# Antibody mutations at the interface with a TRAM domain-containing protein

The target was a TRAM domain-containing protein from Halobacteria.

Target sequence: MTLTRSDVERGDRVVVSFADDDEEEYAGEVTGLAEHRIRIEPDASVVTRIRVGVDDAGQPAGARVETHHRELTREVADLEFEG

Starting antibody Fv, numbered sequentially along each chain: VH: EVKLHQSGAELVNPGASVKISCKAPGYTLTDNYIEWVKQRPGHGLEWIGEIYLGNGNTNYNEKFKDKATFTADTSSNTAYMQLSSLTSDDSAVYYCAKLTVTYWGQGTTVTVSS VL: DIELTQSPSSMYASLGERVTITCKASQDEDWDINWFQQKPGKSPKTLIYHVSKLHDGVPSRFSGSGSGQDYSLIISSLEFEDMGIYYCLQTESKPYTFGGGTKLELK

This is the structural model for those sequences.
Amino acid sequence: MTLTRSDVERGDRVVVSFADDDEEEYAGEVTGLAEHRIRIEPDASVVTRIRVGVDDAGQPAGARVETHHRELTREVADLEFEG
Amino acid sequence: EVKLHQSGAELVNPGASVKISCKAPGYTLTDNYIEWVKQRPGHGLEWIGEIYLGNGNTNYNEKFKDKATFTADTSSNTAYMQLSSLTSDDSAVYYCAKLTVTYWGQGTTVTVSS
Amino acid sequence: DIELTQSPSSMYASLGERVTITCKASQDEDWDINWFQQKPGKSPKTLIYHVSKLHDGVPSRFSGSGSGQDYSLIISSLEFEDMGIYYCLQTESKPYTFGGGTKLELK
Repeated sequence: MTLTRSDVERGDRVVVSFADDDEEEYAGEVTGLAEHRIRIEPDASVVTRIRVGVDDAGQPAGARVETHHRELTREVADLEFEG
Repeated sequence: EVKLHQSGAELVNPGASVKISCKAPGYTLTDNYIEWVKQRPGHGLEWIGEIYLGNGNTNYNEKFKDKATFTADTSSNTAYMQLSSLTSDDSAVYYCAKLTVTYWGQGTTVTVSS
Repeated sequence: DIELTQSPSSMYASLGERVTITCKASQDEDWDINWFQQKPGKSPKTLIYHVSKLHDGVPSRFSGSGSGQDYSLIISSLEFEDMGIYYCLQTESKPYTFGGGTKLELK
């Protein structure tokens, strides 16, 4: 059950997974919100920030994933509350 | 440390085009966005847009969509910006940068003769 | 487009002085504010990213803070090498936008 933009608030704990690698996921905190974006600060030290893009229906789609030296685009497979 | 290296200064005639290159020697940049920025005295800094070298997707500042064209050559880790139909307003220093991960090129001065 | 208003536009400061430069966003959002320094004829050098994170190789006398509409760059103890123009930049909403700059000169 993928969360939508309207399901989340700043401070929520979430887990993001990606379509290109179903074993890779990041838990983190929602640190910022805009109409078409959910910003997450992950717990992992290698990935410093994830900005999940959302479509007009609020569904997660692509994400810009930051590391210390890179920023790349990945397709979001799922966004869930950490639980 | 990653350093972005840009092509040299250009002196060009009005109405012409110019193509500026940007690359990081010794690194593969295919998982990165490259941003382009214009700086003129008295007009500050302006974001022109970006290209994702992984797939060539572009985002343009609407102000520059008819002025600038971004391309990339992933085999050489090089991003390009072409400026077309040059006027004196296009005389500026142009930077490539990785703004969200904080690296800047050395700048390319474009001077459009009057 | 999001406007960033820097204050002051220029200032004089003495060696060892604490310097504060501010950047005000035109809207109250969770802005991704970056700070960079530019010396005459040189390319920009990033100091702070993600509002408050110190870029590699930047002296610890630089710090950043802020939220909502109000962001600050602080130099805890000014040194000779800190002269130049300082800019804020938001990288949250496209088009990305820059502050107008703050020129810092030695008194």

All structures and binding effects described here were computed, not measured.

## The CDR-H3 and CDR-L3 loops

Step 1 introduced heavy-chain Leu99Ile at a position with no persistent target contact. Predicted affinity was essentially unchanged, and the starting design remained the incumbent, the best design so far. Isoleucine made no lasting contact either, although heavy-chain Val101 now packed against target Arg70.

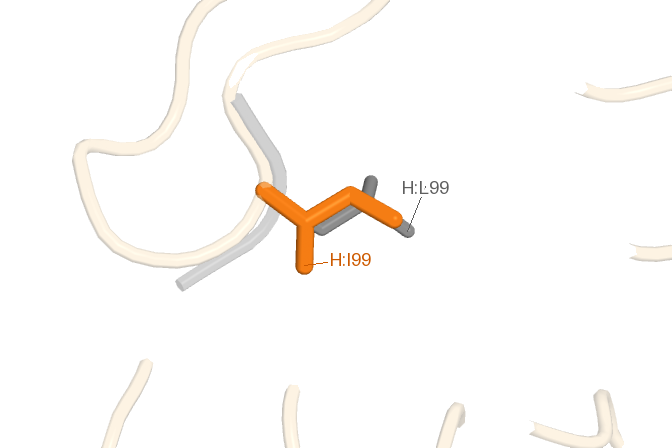
Heavy-chain Leu99Ile, with no target residue near enough to draw; close-ups show the old side chain in gray, the new one in orange and target residues in blue. Only one of the repeated predictions is pictured each time, with dashes for its possible hydrogen bonds; the text goes by what most predictions agree on, which may be fewer bonds.

In step 2, light-chain Ser93His replaced another residue without a steady contact. The variant ranked far lower and was discarded. It had no reliable binding pose, so contacts could not explain the loss.

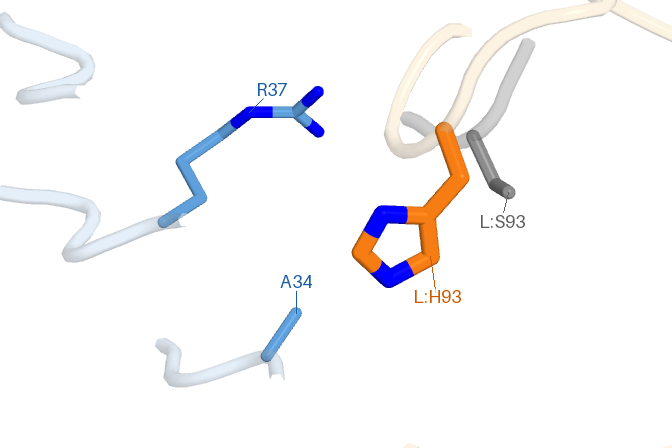
Light-chain Ser93His, laid onto the earlier design's pose, with target Ala34 and Arg37.

Step 3 combined heavy-chain Thr100Val with light-chain Glu92Gln. The threonine had packed against and hydrogen-bonded to target Glu71, and the glutamate had formed a salt bridge with target Arg39. The predicted effect was negative, and neither mutation was kept. The pose was uncertain; losing either the hydroxyl or the charge could have been responsible.

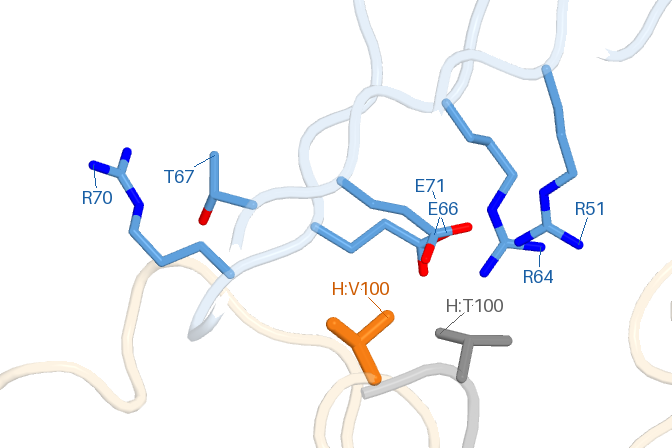
Heavy-chain Thr100Val near target Arg64, Glu66 and Glu71.

Light-chain Thr91Asn, in step 4, altered a residue whose backbone hydrogen-bonded to target Arg51. It ranked about level with the incumbent, which stayed in place. The bond survived, as a backbone interaction can, and added packing elsewhere against target Ala34, Arg37 and Glu66 brought no evident benefit.

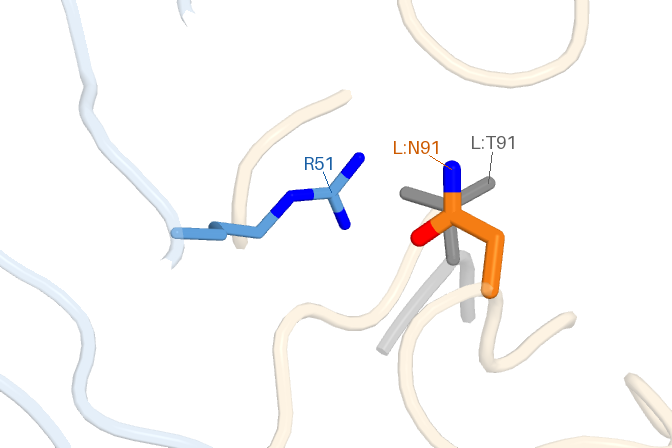
Light-chain Thr91Asn beside target Arg51.

## CDR-H2, CDR-H1 and CDR-L1

Step 5 tested heavy-chain Tyr52Ile. The tyrosine had rested against target Leu72 and Thr73 and hydrogen-bonded to the Thr73 backbone. Predicted affinity was lower, and tyrosine was retained. No dependable pose emerged, but isoleucine presumably could replace neither the flat ring nor its hydroxyl.

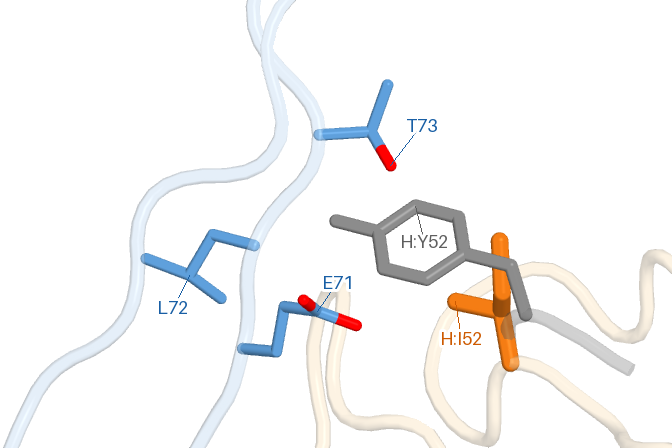
Heavy-chain Tyr52Ile with target Glu71, Leu72 and Thr73.

Heavy-chain Asp31Leu followed in step 6, at a residue that had touched target Arg70 and Leu72 and formed a salt bridge with the arginine. This variant ranked lower and was dropped. Its pose was unresolved, though a hydrophobic side chain plausibly suited the arginine less well than an acid.

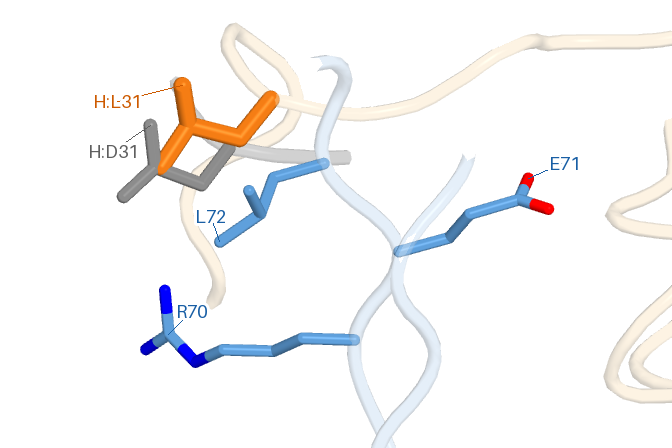
Heavy-chain Asp31Leu with target Arg70, Glu71 and Leu72.

Step 7 paired heavy-chain Asn32Gln with light-chain Asp30Trp. The asparagine had only grazed target His69, Arg70 and Glu71. The aspartate had packed against target Arg10 and Gly32, formed a salt bridge with Arg10, and hydrogen-bonded to the Leu33 backbone and, through its own backbone, to Arg39. The predicted effect was positive, and the double mutant became the incumbent.

Heavy-chain Gln32 now lay against target Arg70, while light-chain Trp30 packed on target Arg10 and kept the backbone bond to Arg39. Heavy-chain Val101 gained packing on target His69 and Arg70, whereas hydrogen bonds from the light chain to target Arg49 and Arg51 were lost. Glutamine's longer reach or tryptophan's broad ring against an arginine may have helped, but neither mutation was tested alone.

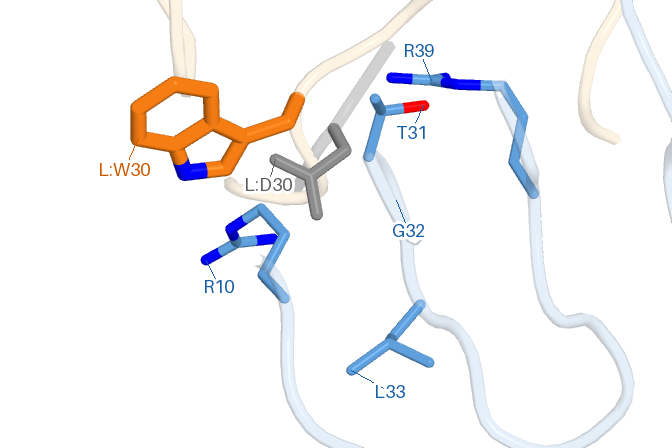
Light-chain Asp30Trp with target Arg10, Gly32, Leu33 and Arg39.

In step 8, heavy-chain Asp31Lys changed a residue that now packed on target Leu72, without its earlier salt bridge. Predicted affinity was much lower, so aspartate stayed. No convincing pose was found. A positive charge near target Arg70 was probably unfavorable, consistent with lysine faring worse than leucine had.

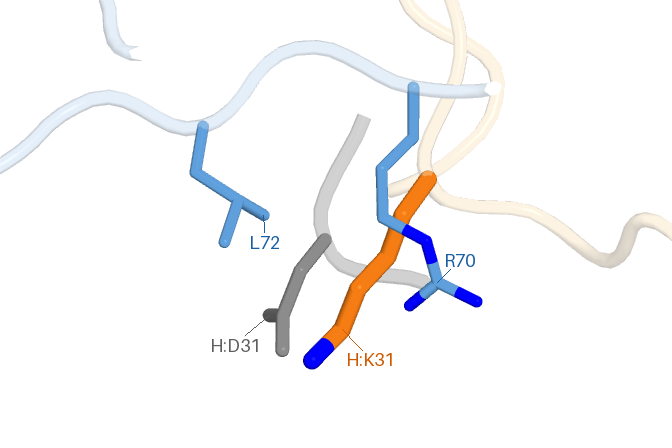
Heavy-chain Asp31Lys with target Arg70 and Leu72.

Step 9 joined heavy-chain Thr28Asp to heavy-chain Lys98Gln in CDR-H3. The threonine had no stable target contact, whereas the lysine had hydrogen-bonded to the backbone of target His69. The pair ranked far lower and was rejected. The binding mode was uncertain, and loss of the lysine's bond could not be separated from the effect of the new acid.

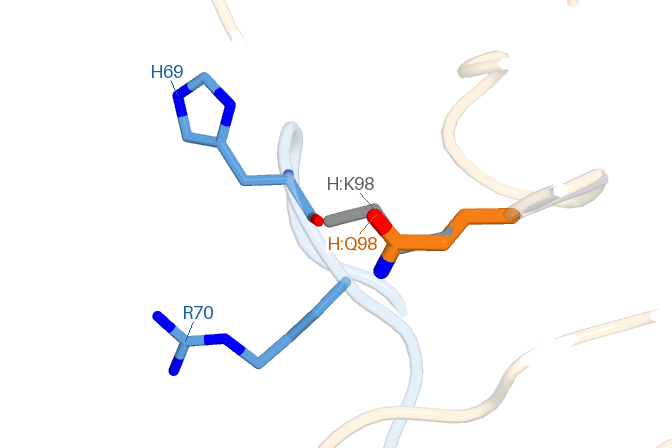
Heavy-chain Lys98Gln, laid onto the earlier design's pose, with target His69 and Arg70.

Heavy-chain Thr28Gly, in step 10, changed that same noncontacting threonine alone. Predicted affinity was higher, and the mutation was carried forward. Glycine made no steady contact either, so the interface offered no direct explanation; greater backbone freedom may have let CDR-H1 settle more favorably.

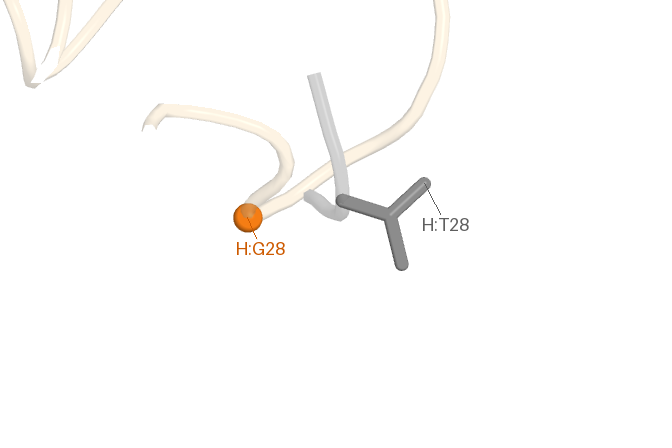
Heavy-chain Thr28Gly, with the old binder laid onto the new pose and no target residue near enough to draw.

Step 11 made heavy-chain Tyr33Thr. The tyrosine had packed against target Arg64, Glu71, Leu72 and Thr73 and shared a backbone-to-backbone hydrogen bond with Glu71. The predicted effect was strongly negative, and the incumbent stood. The variant lacked a reliable pose, possibly because threonine was too short to cover the same surface.

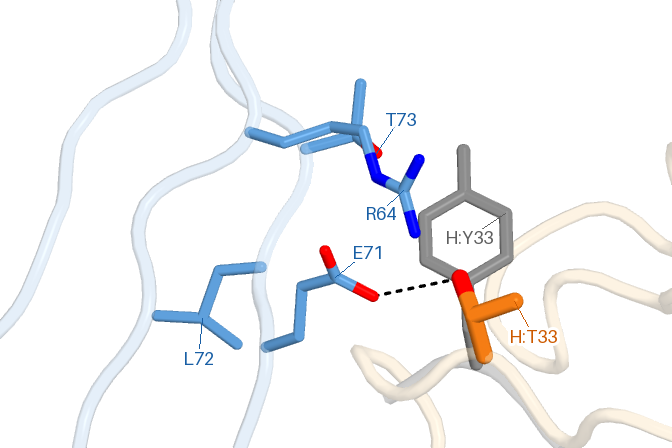
Heavy-chain Tyr33Thr with target Arg64, Glu71, Leu72 and Thr73.

## Contacts around target Arg49, Glu66 and Thr73

In step 12, heavy-chain Thr100Arg replaced a residue that had packed on target Glu66 and Glu71 and hydrogen-bonded to Glu71. It ranked far lower and was not adopted. The arginine formed a salt bridge with Glu66, but lost the Glu71 hydrogen bond and pressed against the like-charged target Arg49. Heavy-chain Tyr33 also lost its contacts with Glu71, and heavy-chain Glu35 its salt bridge with target Arg64. Repulsion and bulk probably outweighed the new ion pair.

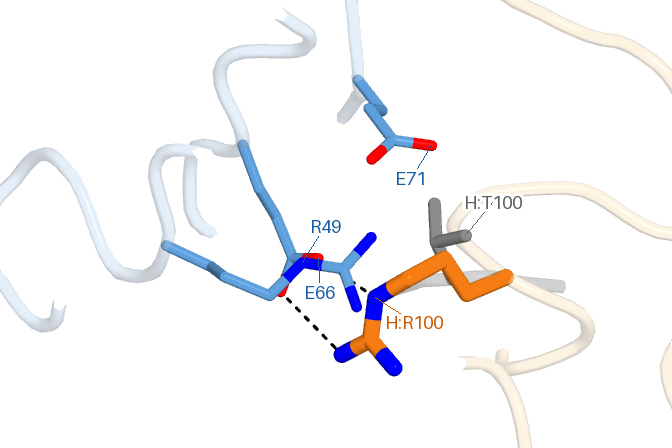
Heavy-chain Thr100Arg with target Arg49, Glu66 and Glu71.

Step 13 examined light-chain His50Asp. The histidine had packed against target Thr48 and Arg49 and hydrogen-bonded to Glu66. Predicted affinity fell sharply, and histidine was kept. Aspartate formed salt bridges with target Arg39 and Arg49 but gave up the histidine's contacts, and heavy-chain backbone bonds to target Arg70 and Glu71 disappeared. A ring able to donate a hydrogen bond apparently suited this patch of mixed charge better than an acid.

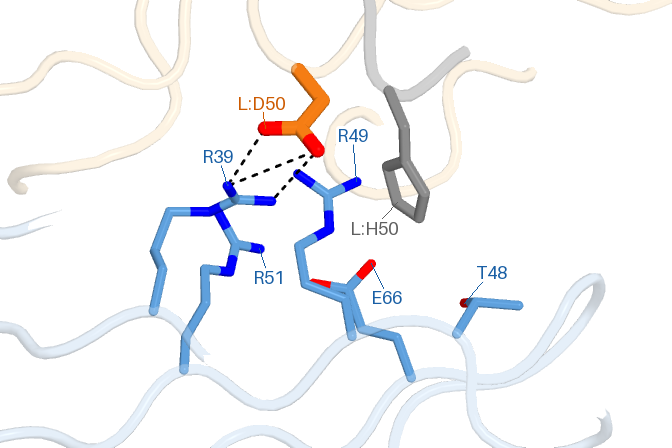
Light-chain His50Asp with target Arg39, Thr48, Arg49 and Glu66.

Step 14 combined heavy-chain Tyr52Asp with light-chain Lys53Arg. The tyrosine still contacted target Leu72 and Thr73, and the lysine formed a salt bridge with target Glu41 while lying close to Arg49. The combination ranked far lower and was set aside. It yielded no trustworthy pose. Loss of the aromatic ring was a plausible cause, given step 5, but a contribution from the new arginine could not be excluded.

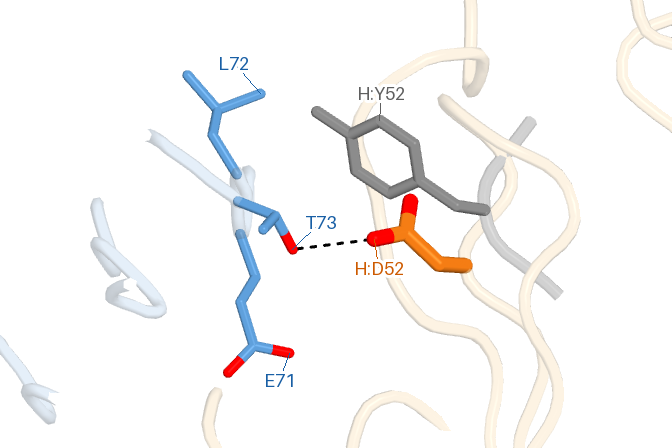
Heavy-chain Tyr52Asp with target Glu71, Leu72 and Thr73.

## CDR-L3 and the heavy-chain contacts with target Glu71

Light-chain Ser93Phe, in step 15, replaced a serine that only brushed target Arg37. The predicted effect was positive, making this variant the incumbent. Phenylalanine packed against target Ala34 and Arg37, while light-chain Asp32 lost packing on target Arg39. Histidine had fared poorly here, so the gain probably reflected a nonpolar ring rather than size alone, although the two were tested in different backgrounds.

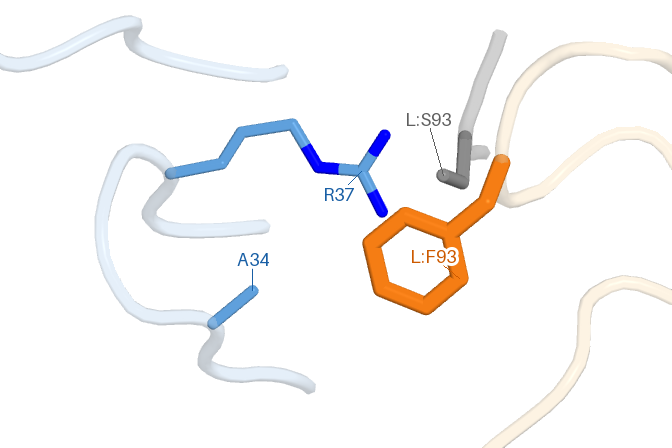
Light-chain Ser93Phe with target Ala34 and Arg37.

Step 16 revisited light-chain Thr91Asn, with the threonine now making only marginal contact with target Arg51. Predicted affinity was lower, and threonine remained. Asparagine restored the backbone hydrogen bond to Arg51, but light-chain Asp32 lost its salt bridge to that residue, amid other gains and losses. The contrast with step 4 suggested that the effect depended on the surrounding mutations.

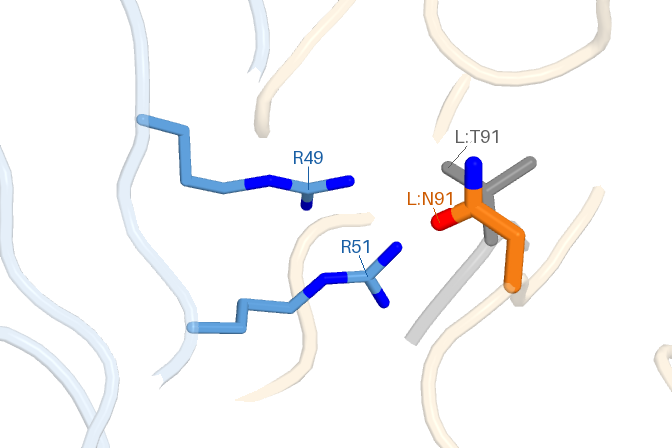
Light-chain Thr91Asn with target Arg49 and Arg51.

Heavy-chain Thr100Arg was tested again in step 17, where the threonine still packed on target Glu66 and Glu71 and hydrogen-bonded to the latter. The variant ranked far lower and was discarded. This time no pose could be assigned with confidence, but the result again suggested that a long cation fitted poorly among the target's arginines.

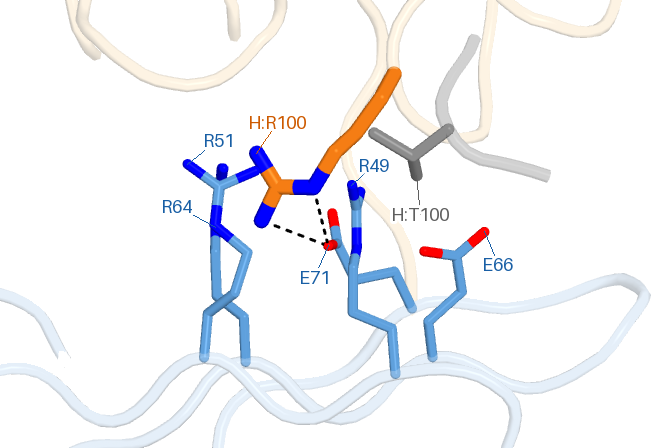
Heavy-chain Thr100Arg with target Arg49, Arg51, Arg64, Glu66 and Glu71.

Step 18 introduced heavy-chain Tyr33Phe, removing the hydroxyl from a residue that packed on target Arg64, Glu71 and Leu72 and shared a backbone bond with Glu71. The predicted effect was strongly negative, and tyrosine was retained. The pose was uncertain, and the incumbent's contacts did not explain the loss. The side chain had hydrogen-bonded to target Thr73 in the starting design, however, and together with step 11 the result suggested a need for the whole tyrosine.

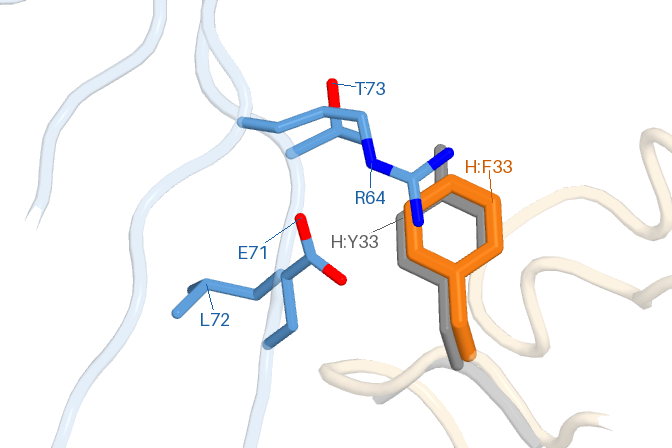
Heavy-chain Tyr33Phe, laid onto the earlier design's pose, with target Arg64, Glu71, Leu72 and Thr73.

## The interface as a whole

The best design, from step 15, carried heavy-chain Thr28Gly and Asn32Gln and light-chain Asp30Trp and Ser93Phe. It ranked far higher than the starting design, and its interface was predicted with moderate confidence.

Final sequence: VH: EVKLHQSGAELVNPGASVKISCKAPGYGLTDQYIEWVKQRPGHGLEWIGEIYLGNGNTNYNEKFKDKATFTADTSSNTAYMQLSSLTSDDSAVYYCAKLTVTYWGQGTTVTVSS VL: DIELTQSPSSMYASLGERVTITCKASQDEWWDINWFQQKPGKSPKTLIYHVSKLHDGVPSRFSGSGSGQDYSLIISSLEFEDMGIYYCLQTEFKPYTFGGGTKLELK

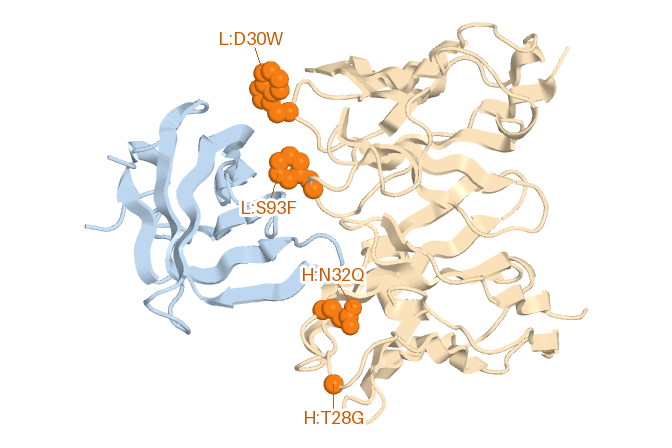
The final complex, with the target in pale blue, the binder in pale orange and side chains that differ from the start as orange spheres.

Along target residues 64 to 73, the predictions favored heavy-chain tyrosines at 33 and 52, aspartate at 31 near Arg70, and a small, hydroxyl-bearing threonine at 100 against Glu71. Heavy-chain Glu35 and Glu50 paired with target Arg64, and heavy-chain Lys98 bonded to the target His69 backbone, though none was tested alone. Away from the contacts, glycine was preferred at heavy-chain 28.

In the light chain, the predictions favored histidine at 50 between target Arg49 and Glu66, and phenylalanine at 93 against target Ala34 and Arg37. Tryptophan at light-chain 30 and glutamine at heavy-chain 32, each packed on a target arginine, were supported only as a pair. Light-chain Asp32 and Glu92 supplied acids for the cluster of target Arg37, Arg39, Arg49 and Arg51.

The predictions argued against positive charge at heavy-chain 31 or 100, replacing either tyrosine, histidine at light-chain 93, and trading the packing and hydrogen bond of light-chain His50 for additional salt bridges.